# Designing a nanobody against a YciI family protein

The target, a YciI family protein from Alphaproteobacteria: MFIILLKFADKAKAPSLMAGHNTWLQRGFEEGLLLLAGTVKPAAGGALIAHGATREAIEAFVAHDPFVAEGVVTAEILDITPARTDTRLAFLKD

The starting binder, a nanobody (VHH): QVQLQESGGGLVQAGGSLRLSCAASGSISSLGIIGWYRQAPGKQREFVAISYGGTTGYAGSVKGRFTISRDNAKNTVYLQMNSLEPEDTAVYYCNVYRKGRHYWGQGTQVTVSA

The site on the target combines helical residues, including Arg27, Glu31, Glu56, Ala57, Ala60, Phe61 and His64, with loops at Gly32–Leu33 and His51–Thr54. The binder's CDR2 lies against the helices, CDR3 meets Glu31 and the loops, and CDR1 and the framework add further contacts. Numbering runs sequentially along each chain, without an antibody scheme.

All structures and outcomes here come from computation, not from binding measurements. Each candidate changes binder residues in the working design, the best one so far.

## 1. Positions 33 and 97

Q: What happens with threonine in place of Ile33 and glutamine in place of Tyr97?

A: The candidate ranks worse. Ile33 in CDR1 rests against target Leu33 and Ala57. Tyr97 in CDR3 covers target Leu33, Gly52 and Ala53 and hydrogen-bonds to the Gly32 backbone. Polar replacements may suit this nonpolar patch poorly, but the candidate cannot be placed reliably, so its contacts are unknown.

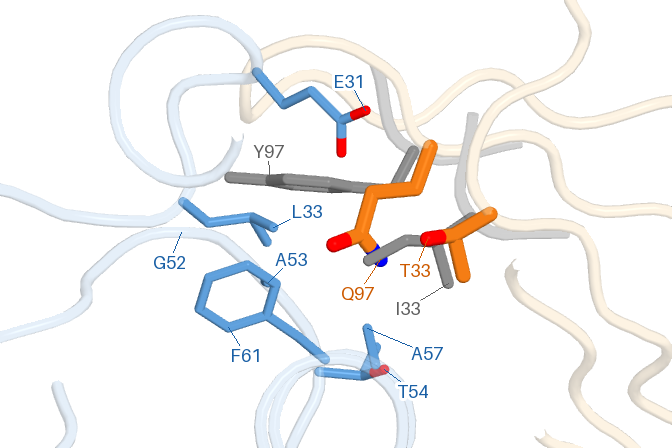
Glutamine in place of Tyr97 and threonine in place of Ile33, overlaid on the earlier pose near target Leu33 and Ala57, with old side chains gray, new ones orange and target residues blue. Only one of the repeated predictions is pictured each time, with dashes for its possible hydrogen bonds; some don't hold up in repeat predictions, and the text doesn't count them.

## 2. Positions 52 and 55

Q: How does CDR2 take tryptophan in place of Tyr52 and tyrosine in place of Thr55?

A: Predicted binding is reduced. Tyr52 sits among target Arg27, Ala60, Phe61 and His64, and Thr55 hydrogen-bonds to that histidine. Larger side chains may crowd the site, though no dependable structure shows this.

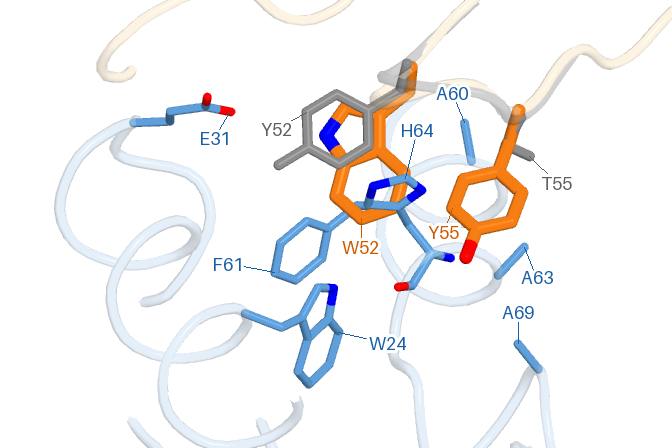
Tryptophan in place of Tyr52 and tyrosine in place of Thr55, overlaid on the earlier pose near target Phe61 and His64.

## 3. Positions 52 and 97

Q: What about leucine in place of Tyr52 and lysine in place of Tyr97?

A: This is a poorer predicted binder, with an uncertain position on the target. Both aromatic rings go, and the lysine could bring a charge against nonpolar target Leu33.

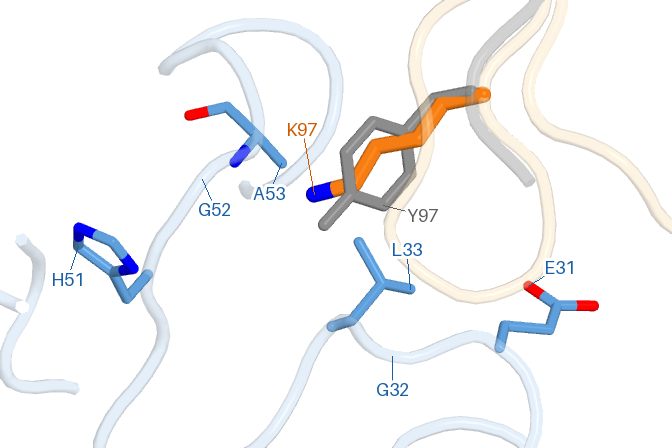
Lysine in place of Tyr97, overlaid on the earlier pose near target Gly32 and Leu33.

## 4. Positions 55 and 97

Q: What follows from serine in place of Thr55 and asparagine in place of Tyr97?

A: The pair is predicted to be deleterious. Serine keeps a hydroxyl that could bond to target His64, whereas asparagine seems too short to span the loops as tyrosine does. The new contacts are unresolved.

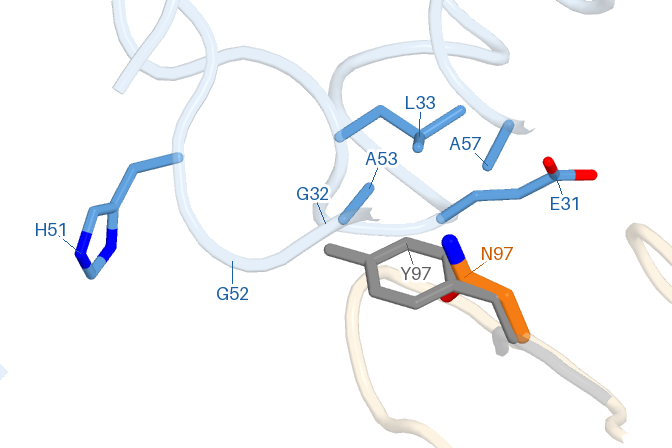
Asparagine in place of Tyr97, overlaid on the earlier pose near target Leu33 and Gly52.

## 5. Positions 55 and 97

Q: And serine in place of Thr55 with leucine in place of Tyr97?

A: It ranks worse and has no trustworthy placement. Leucine is hydrophobic but lacks the flat ring that lies over the target's loops. Shape may therefore matter, although the serine could also contribute.

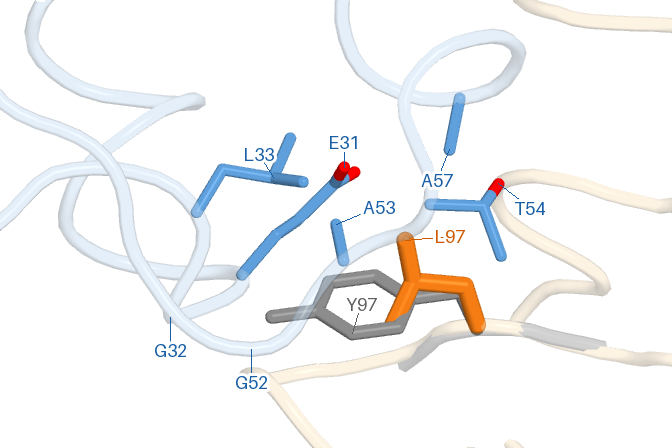
Leucine in place of Tyr97, overlaid on the earlier pose near target Leu33 and Ala53.

## 6. Positions 97 and 99

Q: How do valine in place of Tyr97 and asparagine in place of Lys99 fare?

A: They are expected to reduce affinity. Lys99 bonds to target Glu31 backbone to backbone, which asparagine could also do. The missing ring is the likelier cause, but the modelled complex is too uncertain to tell.

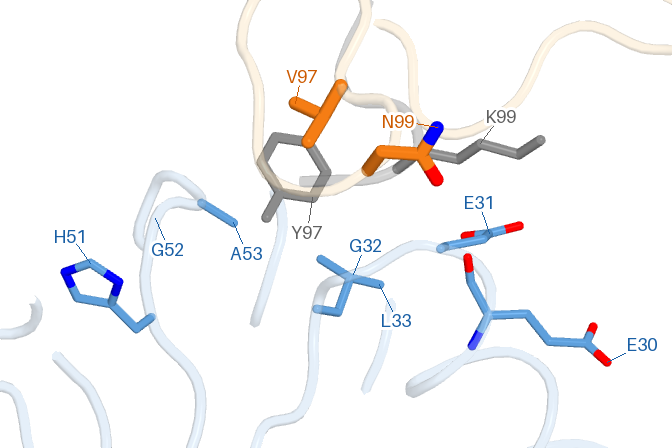
Valine in place of Tyr97 and asparagine in place of Lys99, overlaid on the earlier pose near target Glu31 and Leu33.

## 7. Positions 33 and 55

Q: What comes of tryptophan in place of Ile33 and phenylalanine in place of Thr55?

A: Predicted binding is reduced, and no clear arrangement emerges. Tryptophan may be too bulky beside target Leu33 and Ala57, and phenylalanine has no hydroxyl to offer target His64.

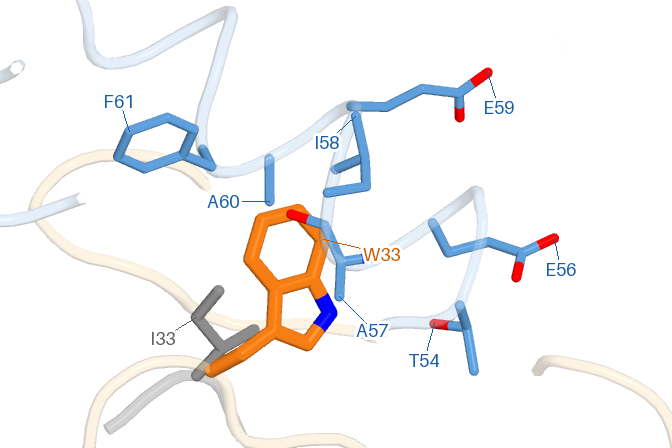
Tryptophan in place of Ile33, overlaid on the earlier pose near target Ala57 and Phe61.

## 8. Positions 33 and 102

Q: What happens with leucine in place of Ile33 and asparagine in place of His102?

A: The candidate ranks far better and becomes the working design. The leucine keeps contact with target Leu33 and Ala57 and also reaches Phe61. In CDR3, asparagine preserves the hydrogen bond to the target's Gly52 backbone while leaving Ala53. Framework Tyr37 now leans on target Thr54 and hydrogen-bonds to Glu56. The binder may seat more snugly, but neither change can be credited alone.

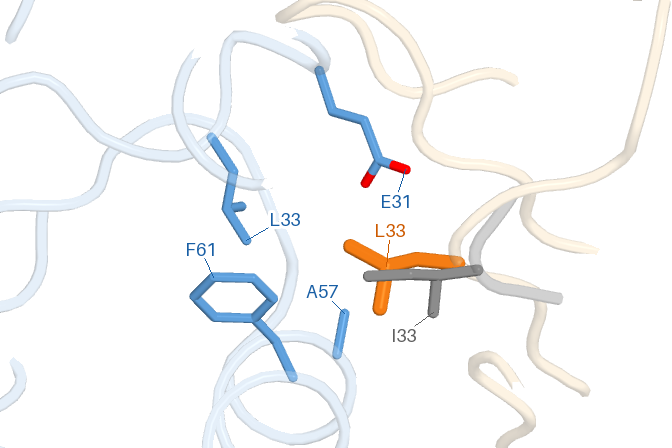
Leucine in place of Ile33, beside target Leu33, Ala57 and Phe61.

## 9. Positions 52 and 98

Q: What about tryptophan in place of Tyr52 and glutamine in place of Arg98?

A: This is a far poorer predicted binder. In the working design, Tyr52 hydrogen-bonds to target Arg27. Tryptophan lacks that bond and lies against target Trp24, Arg27 and Phe61, leaving Ala60 and His64. Binder Tyr37 also loses its bond to target Glu56. Either residue at 98 only grazes target Glu31, so position 52 seems the likelier cause.

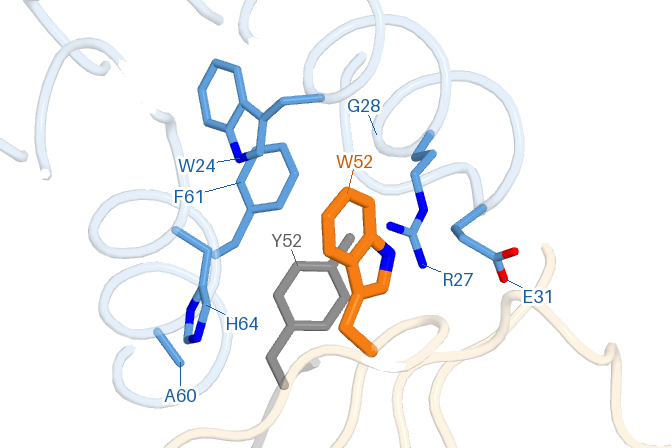
Tryptophan in place of Tyr52, near target Trp24, Arg27 and Phe61.

## 10. Positions 52 and 100

Q: How do isoleucine in place of Tyr52 and arginine in place of Gly100 fare?

A: They rank worse. Of tyrosine's target partners, isoleucine keeps only Phe61. The arginine reaches target Phe91 but lacks glycine's backbone bond to target Glu31. Hydrogen bonds to target Glu56 and His64 also disappear, suggesting that the binder shifts.

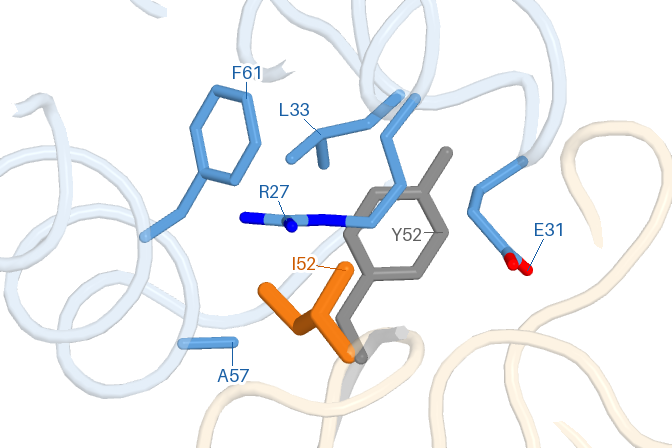
Isoleucine in place of Tyr52 near target Arg27 and Phe61, with the old binder overlaid on the new pose.

## 11. Positions 34 and 97

Q: What follows from methionine in place of Ile34 and phenylalanine in place of Tyr97?

A: Predicted binding is improved, and both changes carry forward. Phenylalanine gives up hydrogen bonds to the backbone of target Gly32 and His51, yet covers Gly32, Leu33, Gly52 and Ala53. The ring thus appears to matter more than the hydroxyl. Binder Thr55 settles against target Ala63 and His64, and binder Lys99 bonds to the backbone of target Glu30. Position 34 has no persistent target contact before or after, but could act indirectly.

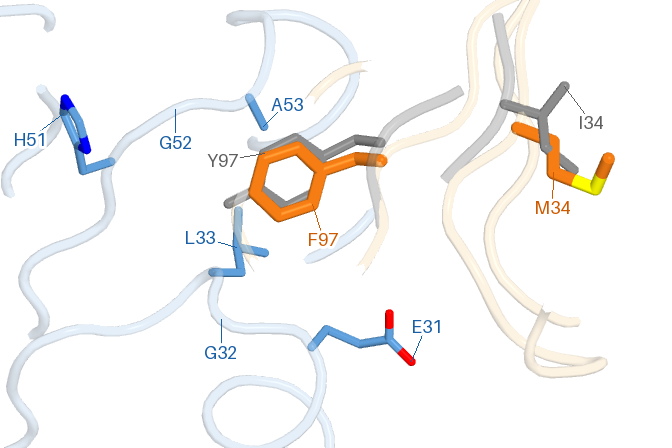
Phenylalanine in place of Tyr97 and methionine in place of Ile34, with target Gly32, Leu33, Gly52 and Ala53.

## 12. Positions 29 and 52

Q: What comes of threonine in place of Ser29 and tryptophan in place of Tyr52?

A: The pair is predicted to be strongly deleterious. Tryptophan trades target Ala60 for Arg27, and CDR1 position 29 loses a faint contact with target Glu31. Binder Tyr37's bond to target Glu56 and binder Thr55's contact with target Ala63 also go, perhaps because the larger ring unsettles the fit.

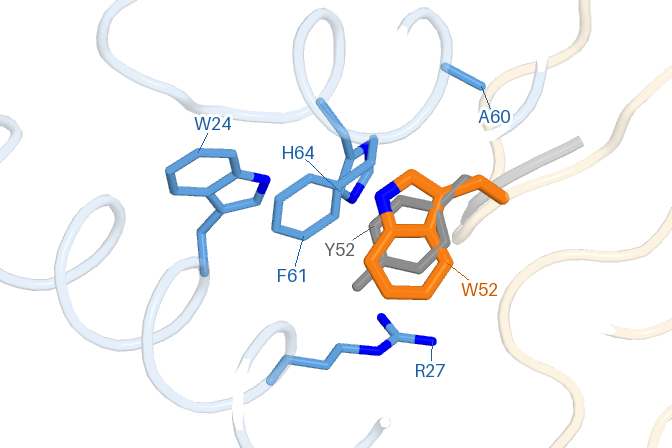
Tryptophan in place of Tyr52, among target Arg27, Phe61 and His64.

## 13. Positions 52 and 102

Q: What happens with isoleucine in place of Tyr52 and glutamine in place of Asn102?

A: The candidate ranks far worse. Isoleucine still touches target Ala60, Phe61 and His64, but the bond from its backbone to His64 is absent. The longer glutamine rests on target Gly52 and Ala53, bonding to Gly52 through its backbone where asparagine uses its side chain. Contacts with target Glu56, Ala57 and Ala63 are lost elsewhere, so the disturbance seems to spread.

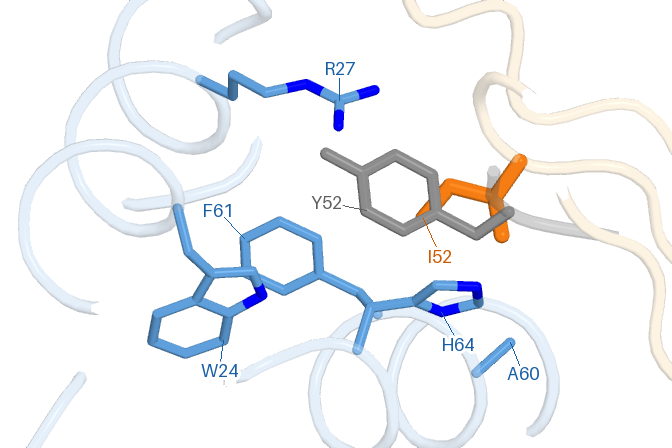
Isoleucine in place of Tyr52, beside target Ala60, Phe61 and His64.

## 14. Positions 53 and 100

Q: What about asparagine in place of Gly53 and glutamate in place of Gly100?

A: They are expected to reduce affinity greatly. The asparagine engages target His64 more closely, and the glutamate touches target Gly32 while keeping the backbone bond to Glu31. However, binder Arg98 loses its salt bridge to target Glu31, and binder Lys99 its bond to target Glu30. Negative charge beside these acidic residues is a plausible cause.

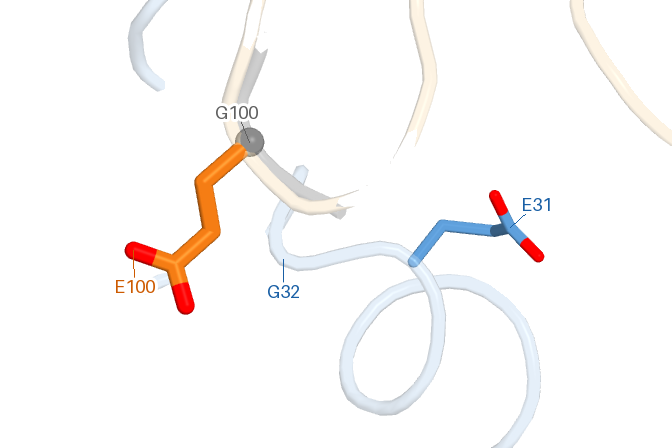
Glutamate in place of Gly100, next to target Glu31 and Gly32.

## 15. Positions 97 and 102

Q: How do tyrosine in place of Phe97 and histidine in place of Asn102 fare?

A: Restoring these starting residues gives a far poorer predicted binder. Tyrosine regains its bond to the target's Gly32 backbone, while histidine bonds to the backbone of target Thr54 instead of Gly52. Hydrogen bonds to target Glu56 and Glu30 vanish. This fits a preference for compact asparagine at 102, without isolating it.

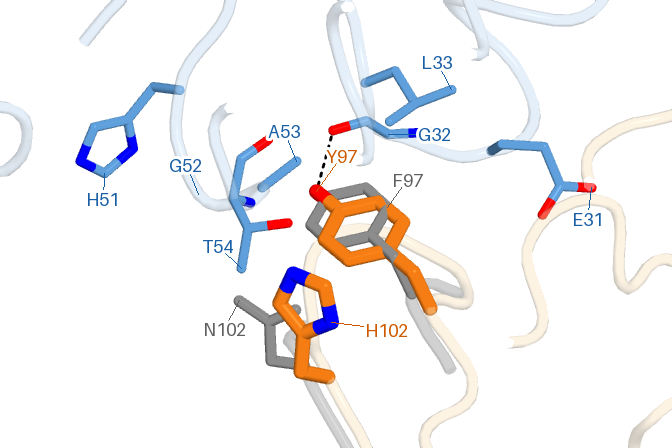
Tyrosine in place of Phe97 and histidine in place of Asn102, near target Gly32, Gly52 and Thr54.

## 16. Positions 52 and 99

Q: What follows from isoleucine in place of Tyr52 and arginine in place of Lys99?

A: Predicted binding is reduced. Isoleucine meets target Ala60 and Phe61 but misses His64. Arginine keeps the backbone bond to target Glu31 but not lysine's bond to Glu30, so equal charge need not mean equal contacts. Binder Tyr37 again loses its bond to target Glu56.

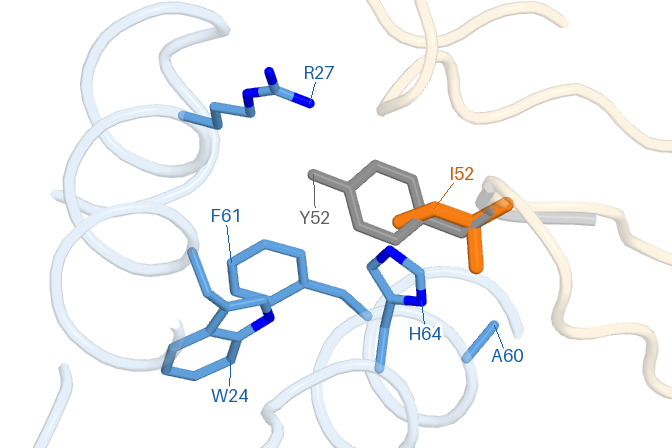
Isoleucine in place of Tyr52, with target Ala60, Phe61 and His64.

## 17. Positions 33 and 50

Q: What comes of isoleucine in place of binder Leu33 and serine in place of Ile50?

A: Predicted binding is essentially unchanged, and the working design stays. Either residue at 33 touches target Ala57. Ile50 lies across target Glu56, Ala57 and Ala60, whereas serine only brushes Ala60. Binder Tyr37 gains contact with target Glu56, but the salt bridge to target Glu31 goes. The contacts do not explain why these losses cost so little.

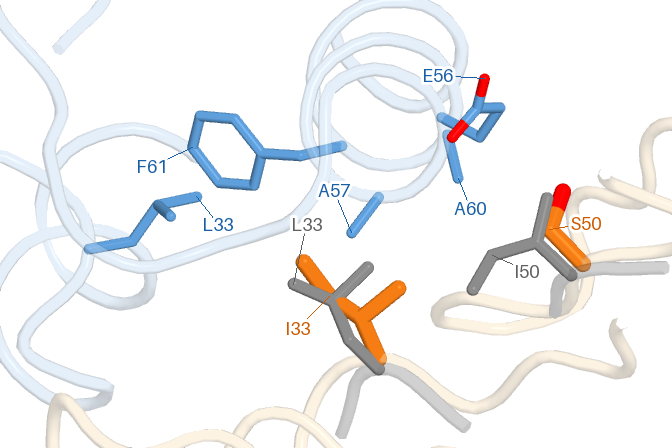
Isoleucine in place of Leu33 and serine in place of Ile50, near target Glu56, Ala57 and Ala60.

## 18. Positions 31 and 53

Q: What happens with glycine in place of Leu31 and phenylalanine in place of Gly53?

A: The changes are expected to enhance affinity, and both are kept. Binder Gly53 hardly reaches target His64, whereas phenylalanine lies against both Arg27 and His64, whose flat groups suit an aromatic partner. Neither residue at 31 has a lasting target contact, so the ring is the likelier contributor, though it is not tested alone.

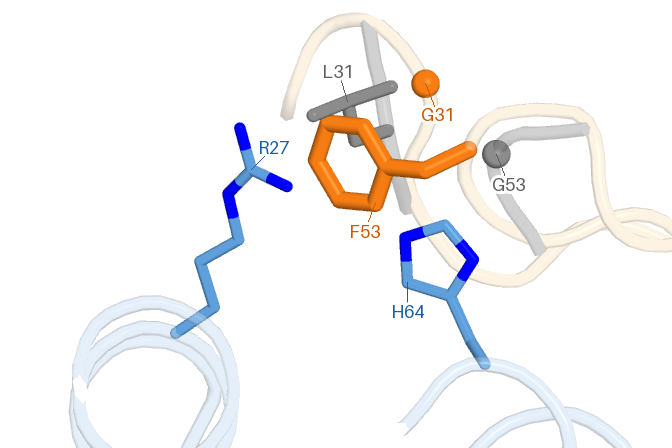
Phenylalanine in place of Gly53 and glycine in place of Leu31, with target Arg27 and His64.

## What this target wants from a binder

Candidate 18 is the best overall and ranks far better than the start. It carries Gly31, Leu33, Met34, Phe53, Phe97 and Asn102.

Its sequence: QVQLQESGGGLVQAGGSLRLSCAASGSISSGGLMGWYRQAPGKQREFVAISYFGTTGYAGSVKGRFTISRDNAKNTVYLQMNSLEPEDTAVYYCNVFRKGRNYWGQGTQVTVSA

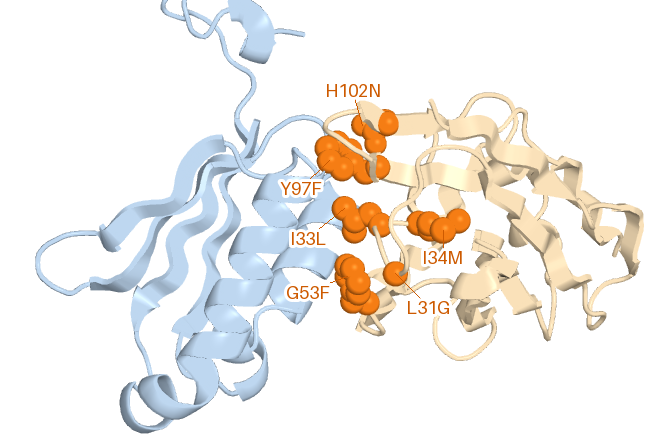
The final complex, with the target pale blue, the binder pale orange and side chains that differ from the start as orange spheres.

Because the changes come in pairs, preferences at single positions are inferences. In CDR3, the predictions favor phenylalanine at 97 over the target's loops and asparagine at 102 against its Gly52 backbone. They also favor keeping Arg98, Lys99 and Gly100 beside target Glu30 and Glu31.

Against the helices, they favor tyrosine at 52, phenylalanine at 53 and threonine at 55, all gathered around target His64. Binder position 33 suits leucine or isoleucine, and position 50 appears more tolerant. Framework Tyr37 and Phe47 both meet target Glu56, and the tyrosine's hydrogen bond to it is lost in many lower-ranked candidates.

The predictions argue against nonaromatic residues at 97, tryptophan or aliphatic residues at 52, large rings at 33 and 55, longer side chains at 102 and charged ones at 100.